The target is the NIF system FeS cluster assembly NifU C-terminal domain-containing protein from Desulfurococcaceae.

Target sequence: MDKKPVEHVRRVAEKAIEIYNRYRSPEAIAELVDFKENGEEAVVAVRFSGSFCSTCGVRDWVEDYAYTLEELGYHAELVKYIEPEHGDNYRIGVFKIRIKGQENHSGDNQDARPT

Starting minibinder: SDEIRERALERVAAIARERGMSLPAVFRVHRVAKKRGITGISPDDARILMREFEEKFGDRYSDADEIMRLYLEALRDLQ

Computed backbone of the complex, before any changes:
Amino acid sequence: MDKKPVEHVRRVAEKAIEIYNRYRSPEAIAELVDFKENGEEAVVAVRFSGSFCSTCGVRDWVEDYAYTLEELGYHAELVKYIEPEHGDNYRIGVFKIRIKGQENHSGDNQDARPT
Amino acid sequence: SDEIRERALERVAAIARERGMSLPAVFRVHRVAKKRGITGISPDDARILMREFEEKFGDRYSDADEIMRLYLEALRDLQ
Repeated sequence: MDKKPVEHVRRVAEKAIEIYNRYRSPEAIAELVDFKENGEEAVVAVRFSGSFCSTCGVRDWVEDYAYTLEELGYHAELVKYIEPEHGDNYRIGVFKIRIKGQENHSGDNQDARPT
Repeated sequence: SDEIRERALERVAAIARERGMSLPAVFRVHRVAKKRGITGISPDDARILMREFEEKFGDRYSDADEIMRLYLEALRDLQ
């Protein structure tokens, strides 16, 4: 029941790709390459390709995808940054997206839990 | 509004591409401005933007001050 619409979070990750690319293409073009979800968080792998790999601050370009997700209302962070071994012009970022309680109606919560 | 800030982002990104300035800094200035609701018309906008940017990113981008000035100028011009 309360589960969570995996499709909704995946759709948000895809929307963030579109927003990212609107302003950063063609220097960096992001594409979603893996998506997994376990009810509490989603883990998304995104490949970023382009000439940004030859500039300073390459990790900043990758990290901006997490900021794009935050603009859509989701807490997200870059948890793994993968560089190719052969100097190819891409990077892969792995991001954790915290799933808000948008799916669980459980409006019943007996006690407040500090976090 | 968000539309005006997005148009400012596009204008400053184009300038940064032309002049070889840091595009990641442009995107991060835009993000701070959006988070703090910077409009370009308040007399406190520059101070707020510069302080918040420095708190979050430090002195990572040597061209950040010029980018922030360009961004605020674009916002004012687009009002």

Every structure and every effect on binding described here was predicted by computer, not measured.

## Mutant 1: E10D, K34L

In the starting binder, E10 on helix 1 rested against the target's Y23, and K34 on helix 2 formed a salt bridge with the target's E71. With E10D and K34L in place, predicted binding fell, so the starting design remained the incumbent, the best so far. The shorter D10 only grazed Y23, while L34 touched E71 without a charge to pair with it. Either change could have been responsible.

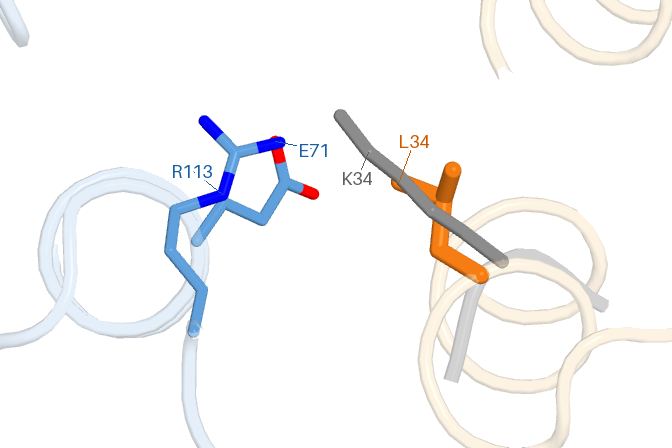
K34L near the target's E71 and R113, with the old side chain in gray, the new one in orange and target residues in blue. The close-ups each come from a single predicted structure, whose polar contacts are dashed; the text counts only contacts that most of the models share.

## Mutant 2: F27D, R28H, R31L

All three substitutions lay on helix 2. F27 sat against the target's Y23, R24 and W61, R28 formed salt bridges with its E63 and D64, and R31 paired with its E70. The trio lowered predicted affinity sharply and was dropped. The model could not place this mutant reliably. Removing two arginines and adding an acid probably suited this carboxylate-rich surface poorly.

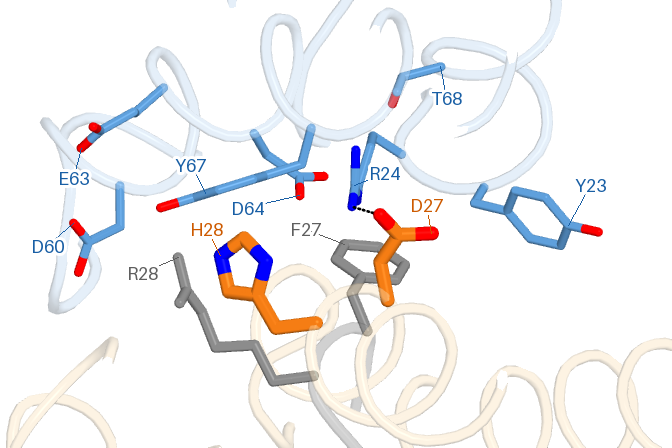
R28H and F27D with the target's Y23, R24, D60, E63, D64 and Y67.

## Mutant 3: L9R, R17V

On helix 1, L9 leaned on the target's Y23, while R17 hydrogen-bonded to that tyrosine's backbone and paired with the target's E27. The L9R/R17V mutant was expected to bind far less tightly than the incumbent. No trustworthy complex emerged, but valine could make neither of R17's polar contacts, and arginine at 9 put a charge where a hydrophobic side chain had been.

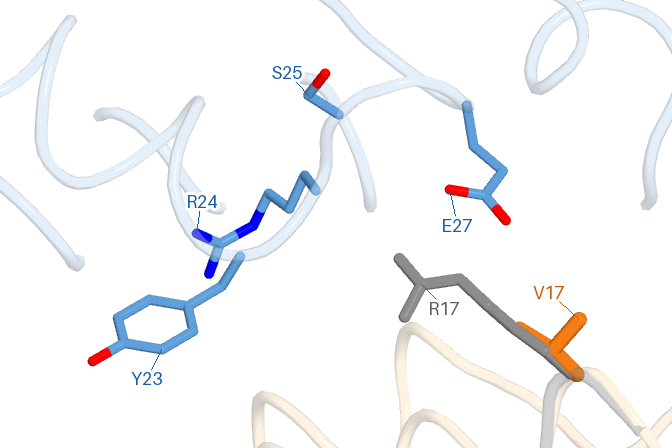
R17V laid onto the earlier design's pose, near the target's Y23, S25 and E27.

## Mutant 4: R17H, R28K

These substitutions replaced the arginine paired with the target's E27 and the one paired with its E63 and D64. With both in place, computed binding dropped steeply, and the binding mode became uncertain. Histidine is shorter and mostly neutral, while lysine keeps the charge but lacks arginine's broad fan of hydrogen-bond donors. Charge alone may not have been enough at 28, although R17H could also explain the loss.

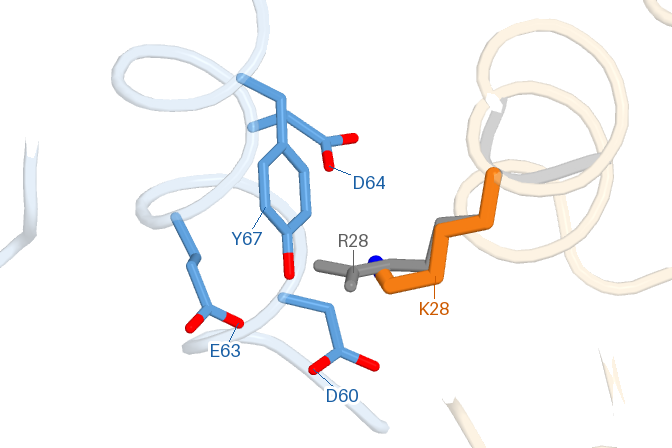
R28K laid onto the earlier design's pose, beside the target's D60, E63, D64 and Y67.

## Mutant 5: A13L, K34V

A13, on helix 1, made no consistent contact with the target, and K34 paired with the target's E71. A13L and K34V raised predicted affinity, and this mutant became the incumbent. L13 reached the target's Y23, joining binder residues 9 and 10 around the ring. V34 gave up the salt bridge, and the binder's R28 lost touch with the target's Y67. The extra hydrophobic contact plausibly outweighed those losses, though neither substitution was tested alone.

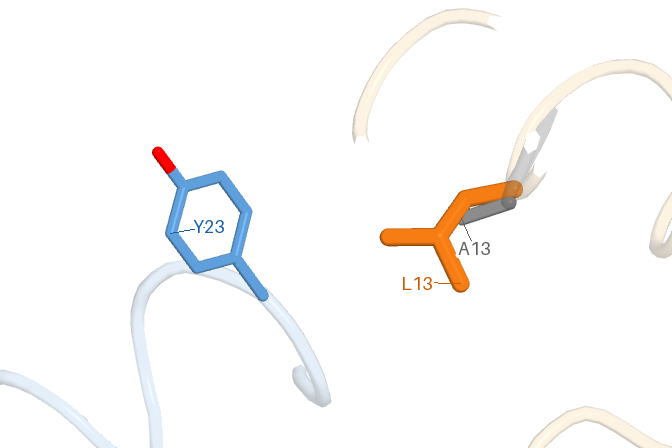
A13L beside the target's Y23.

## Mutant 6: R28V, Y61H

Besides its two salt bridges, the binder's R28 hydrogen-bonded to the backbone of the target's D60, a residue also held by the binder's loop residue Y61. The R28V/Y61H mutant was predicted to bind less tightly than the incumbent. Neither new side chain kept a regular contact, probably for lack of reach and suitable donors. The binder shifted, and its R31 traded the target's E70 for D64.

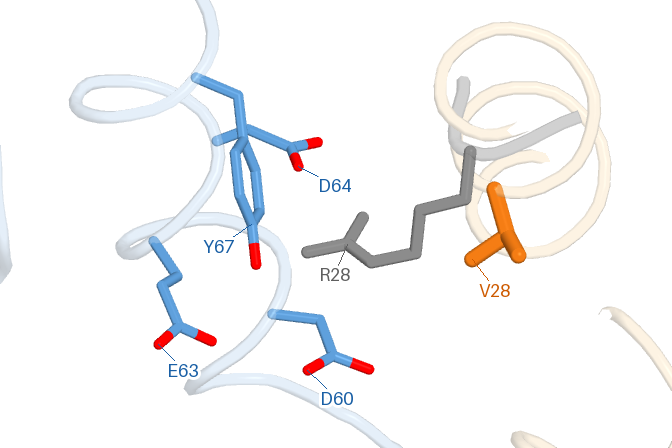
R28V with the target's D60, E63, D64 and Y67.

## Mutant 7: L9H, L13D, R60W

The binder's L9 and L13 both lay against the target's Y23, and its loop residue R60 formed a salt bridge with the target's D60. With L9H, L13D and R60W in place, modelled binding fell a long way, leaving no dependable placement. Polar replacements for both leucines likely spoiled the hydrophobic patch around Y23, and tryptophan could not supply the lost charge.

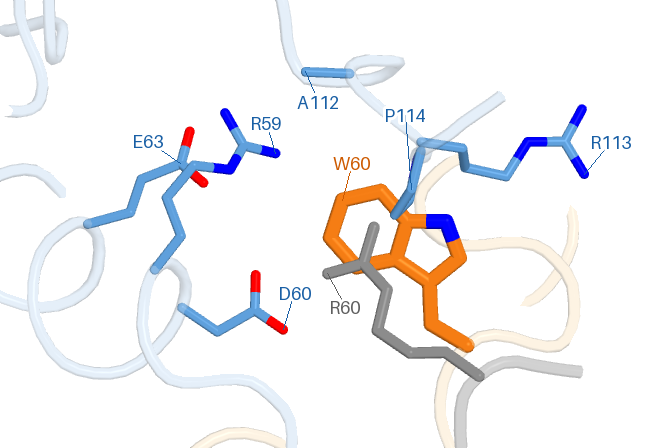
R60W near the target's R59, D60 and E63.

## Mutant 8: L9W, R28E

L9 again touched the target's Y23, and R28 engaged its D60, E63 and D64. L9W with R28E cut predicted affinity severely, and the model settled on no convincing complex. A glutamate facing three acidic residues would be expected to repel them. The bulky tryptophan may also have crowded Y23.

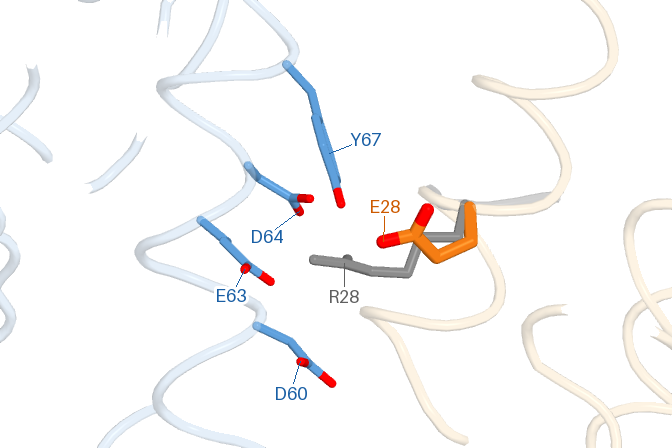
R28E laid onto the earlier design's pose, facing the target's D60, E63, D64 and Y67.

## Mutant 9: E10D, F27E, R28Y

The binder's E10 and F27 both contacted the target's Y23, F27 also met its R24, and R28 held the acidic cluster. This triple mutant was expected to bind much more weakly than the incumbent. Its placement was too uncertain to read contacts from. As in mutant 2, position 27 turned acidic while 28 lost its charge, probably a poor combination near the target's D64.

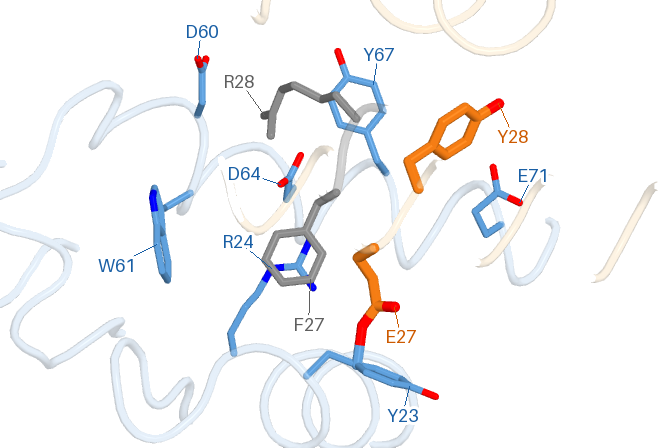
F27E and R28Y with the target's Y23, R24, D60, W61, D64 and Y67.

## Mutant 10: E6M, F27H, R60M

In the incumbent, E6 on helix 1 only brushed the target's Y23, F27 lay against its Y23 and R24, and R60 paired with its D60. With E6M, F27H and R60M in place, predicted binding fell sharply. Yet M6 settled against Y23, and H27 kept both contacts and added a hydrogen bond to Y23's backbone. M60 lost the salt bridge and just grazed the target's G57, but the contacts do not clearly explain so large a drop.

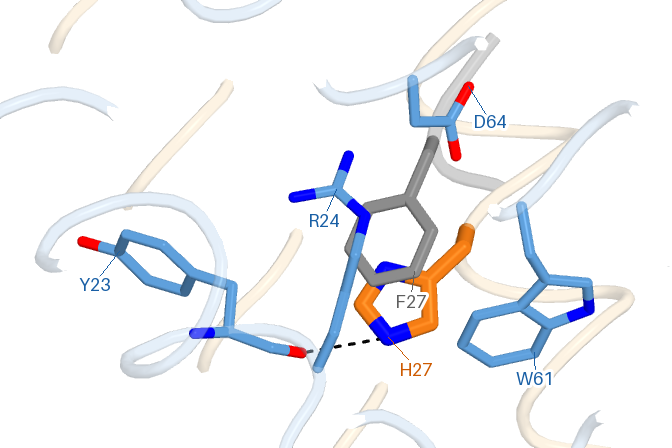
F27H among the target's Y23, R24, W61 and D64.

## Mutant 11: R31H, F57Y

The binder's R31 touched the target's Y67 and paired with its E70, while F57, on helix 3, hardly reached Y67. R31H and F57Y raised predicted affinity, giving a new incumbent. H31 lay against Y67 and E71 and hydrogen-bonded to E71, while Y57 both leaned on Y67 and hydrogen-bonded to it. The binder's R28 regained Y67, and its V34 met E71. A closer fit along this target helix apparently made up for the lost salt bridge.

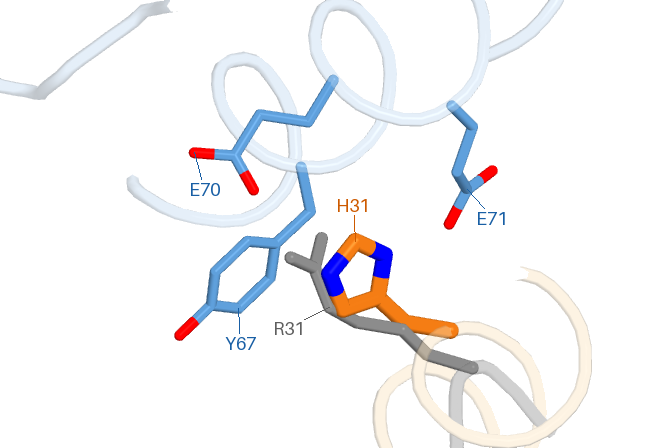
R31H beside the target's Y67, E70 and E71.

## Mutant 12: L13P, R17D

L13 covered the target's Y23, and R17 bound that residue's backbone and the target's E27. The L13P/R17D mutant was predicted to bind far less tightly than the incumbent, with no credible binding mode. Proline lacks the backbone NH that a helix needs and may have distorted helix 1, while aspartate would bring a like charge toward E27.

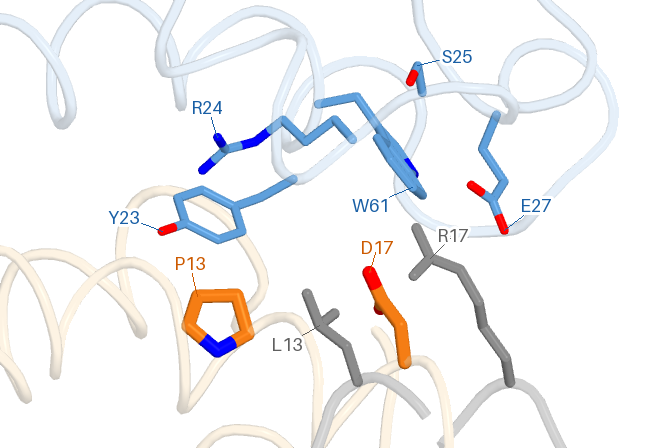
R17D and L13P laid onto the earlier design's pose, near the target's Y23, R24, S25 and E27.

## Mutant 13: M21L, E52D

Neither the binder's M21, in a loop, nor its E52, on helix 3, made a lasting contact with the target. With M21L and E52D in place, computed binding stayed about level, and the incumbent was kept. The new side chains also stayed clear of the target, so these conservative swaps presumably had little to disturb.

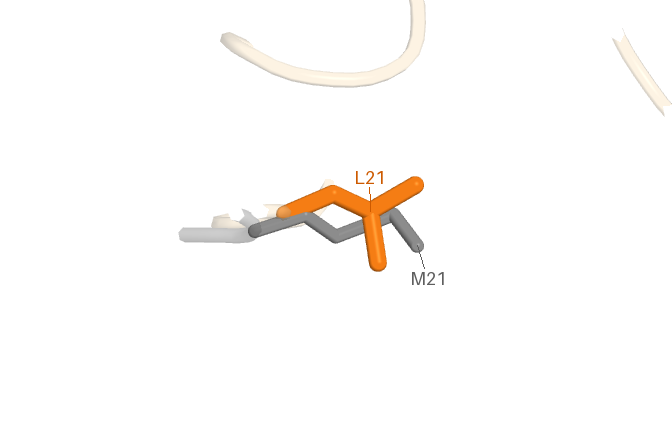
M21L, with no target residue close enough to be drawn.

## Mutant 14: F27N, E52D, Y57F

The binder's F27 touched the target's Y23, R24 and W61, E52 had no regular partner, and Y57 hydrogen-bonded to the target's Y67. F27N, E52D and the reversion Y57F raised predicted affinity, and all three were carried forward.

N27 touched only R24, D52 stayed off the interface, and F57 kept against Y67 without the hydrogen bond. The binder's R17 lost its bond to Y23's backbone, and its R28 left Y67. However, H31 gained hydrogen bonds to the target's E70 and the backbone of Y67. A smaller, neutral residue at 27 may have let helix 2 seat better, though no mutant isolated that change.

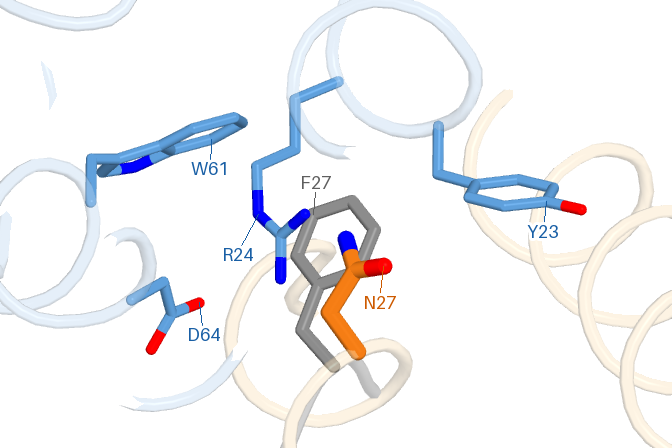
F27N with the target's Y23, R24, W61 and D64.

## Mutant 15: E6H, H31K, V34D

E6 rested on the target's Y23, H31 hydrogen-bonded to its Y67, E70 and E71, and V34 touched E71. The E6H/H31K/V34D mutant was expected to bind far more weakly than the incumbent, and it could not be positioned with confidence. Flexible lysine probably could not reproduce the histidine ring's network, and D34 would set one carboxylate against another.

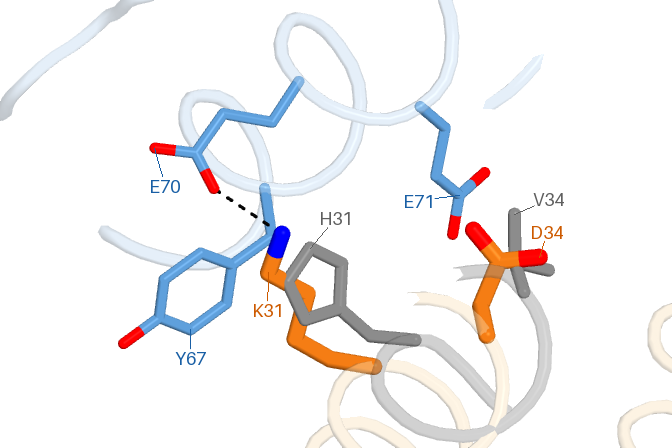
H31K and V34D near the target's Y67, E70 and E71.

## Mutant 16: L13P, F57L

The binder's L13 and F57 each lay against a target tyrosine, Y23 and Y67 respectively. With L13P and F57L in place, predicted binding dropped steeply. Neither replacement held on to its tyrosine. The binder's R28 regained Y67, but its H31 no longer lay against E71, and its K56 lost both Y67 and a salt bridge to the target's E70. Both ends of the interface seem to have loosened, with proline again a suspect in helix 1.

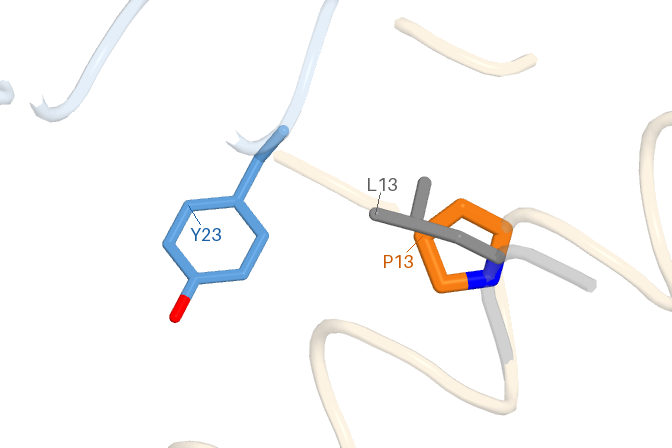
L13P beside the target's Y23.

## Mutant 17: L23W, G37D

The binder's L23, on helix 2, contacted the target's E27 and W61, while G37 sat in a loop with no regular target contact. L23W and G37D greatly lowered modelled affinity. W23 kept both partners and D37 found none, but hydrogen bonds vanished from the binder's R17 to the target's S25 backbone and from H31 to E70. The larger ring may have nudged the binder aside, or the loop may have needed glycine's flexibility.

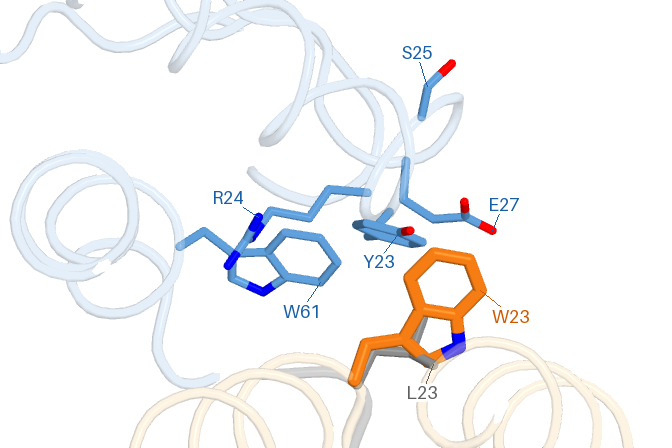
L23W among the target's Y23, R24, S25, E27 and W61.

## Mutant 18: E10K, R60Q

E10 leaned on the target's Y23, and the binder's R60 paired with the target's D60. The E10K/R60Q mutant was predicted to bind about as tightly as the incumbent, which stayed in place. K10 still lay against Y23, suggesting that length mattered more than charge there, consistent with the poorer contact of aspartate in mutant 1. Q60 replaced the salt bridge with a hydrogen bond, which the earlier tryptophan and methionine had not been seen to do.

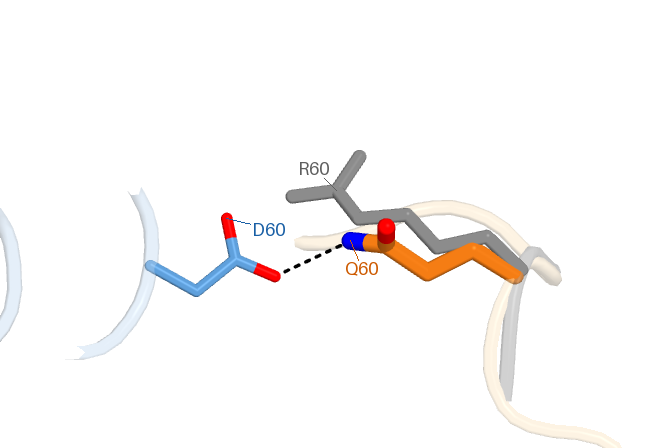
R60Q beside the target's D60.

## Mutant 19: N27D, K35Q

On helix 2, N27 touched the target's R24, and K35 only skimmed its E70. With N27D and K35Q in place, predicted binding fell sharply, and the mutant was discarded. D27 did form a salt bridge with R24, but the binder sat in a different orientation, and Q35 had no consistent partner. Both substitutions made the binder more negative against a largely acidic face, which may have cost more than the new pair returned.

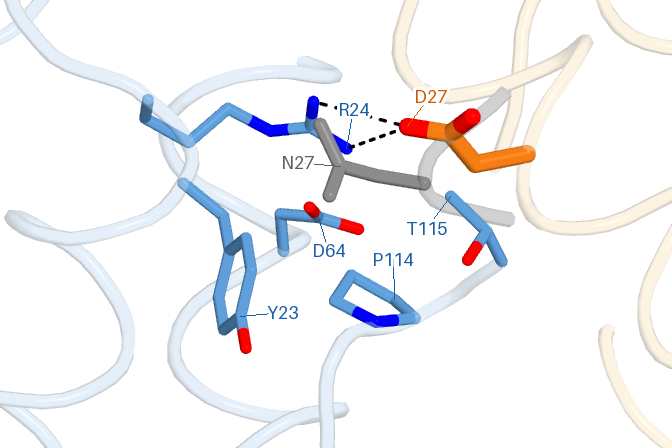
N27D with the target's Y23, R24 and D64.

## What this target wants

The best design was mutant 14, which carried A13L, F27N, R31H, K34V and E52D. It was predicted to bind far better than the starting design, with a confidently modelled interface.

Final minibinder: SDEIRERALERVLAIARERGMSLPAVNRVHHVAVKRGITGISPDDARILMRDFEEKFGDRYSDADEIMRLYLEALRDLQ

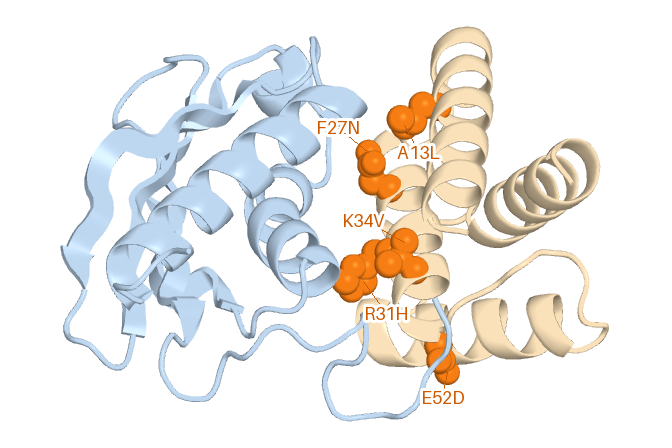
The final complex, with the target in pale blue, the binder in pale orange and side chains that differ from the start as orange spheres.

Most substitutions were tested in groups, so the lessons for single positions are inferences. The predictions favor surrounding the target's Y23 with leucines at binder positions 9 and 13 and long side chains at 6 and 10. Nearby, they favor R17 reaching the target's E27, binder L23 and P24 against its W61, and a small, neutral asparagine at binder position 27 beside its R24.

The target's acidic D60, E63 and D64 appear to need arginine at binder position 28, since every mutant that replaced it was predicted to bind worse. Hydrogen-bond donors at binder positions 60 and 61 support it. Around the target's Y67, E70 and E71, the predictions favor the binder's H31, V34, K56 and an aromatic ring at 57.

They disfavor mutants with acids at binder positions 13, 17, 27, 28 or 34, proline in helix 1, or tryptophan at 9, 23 or 60. A new salt bridge was no guarantee of better predicted binding, and two of the gains came despite giving one up, as packing against the target's tyrosines increased.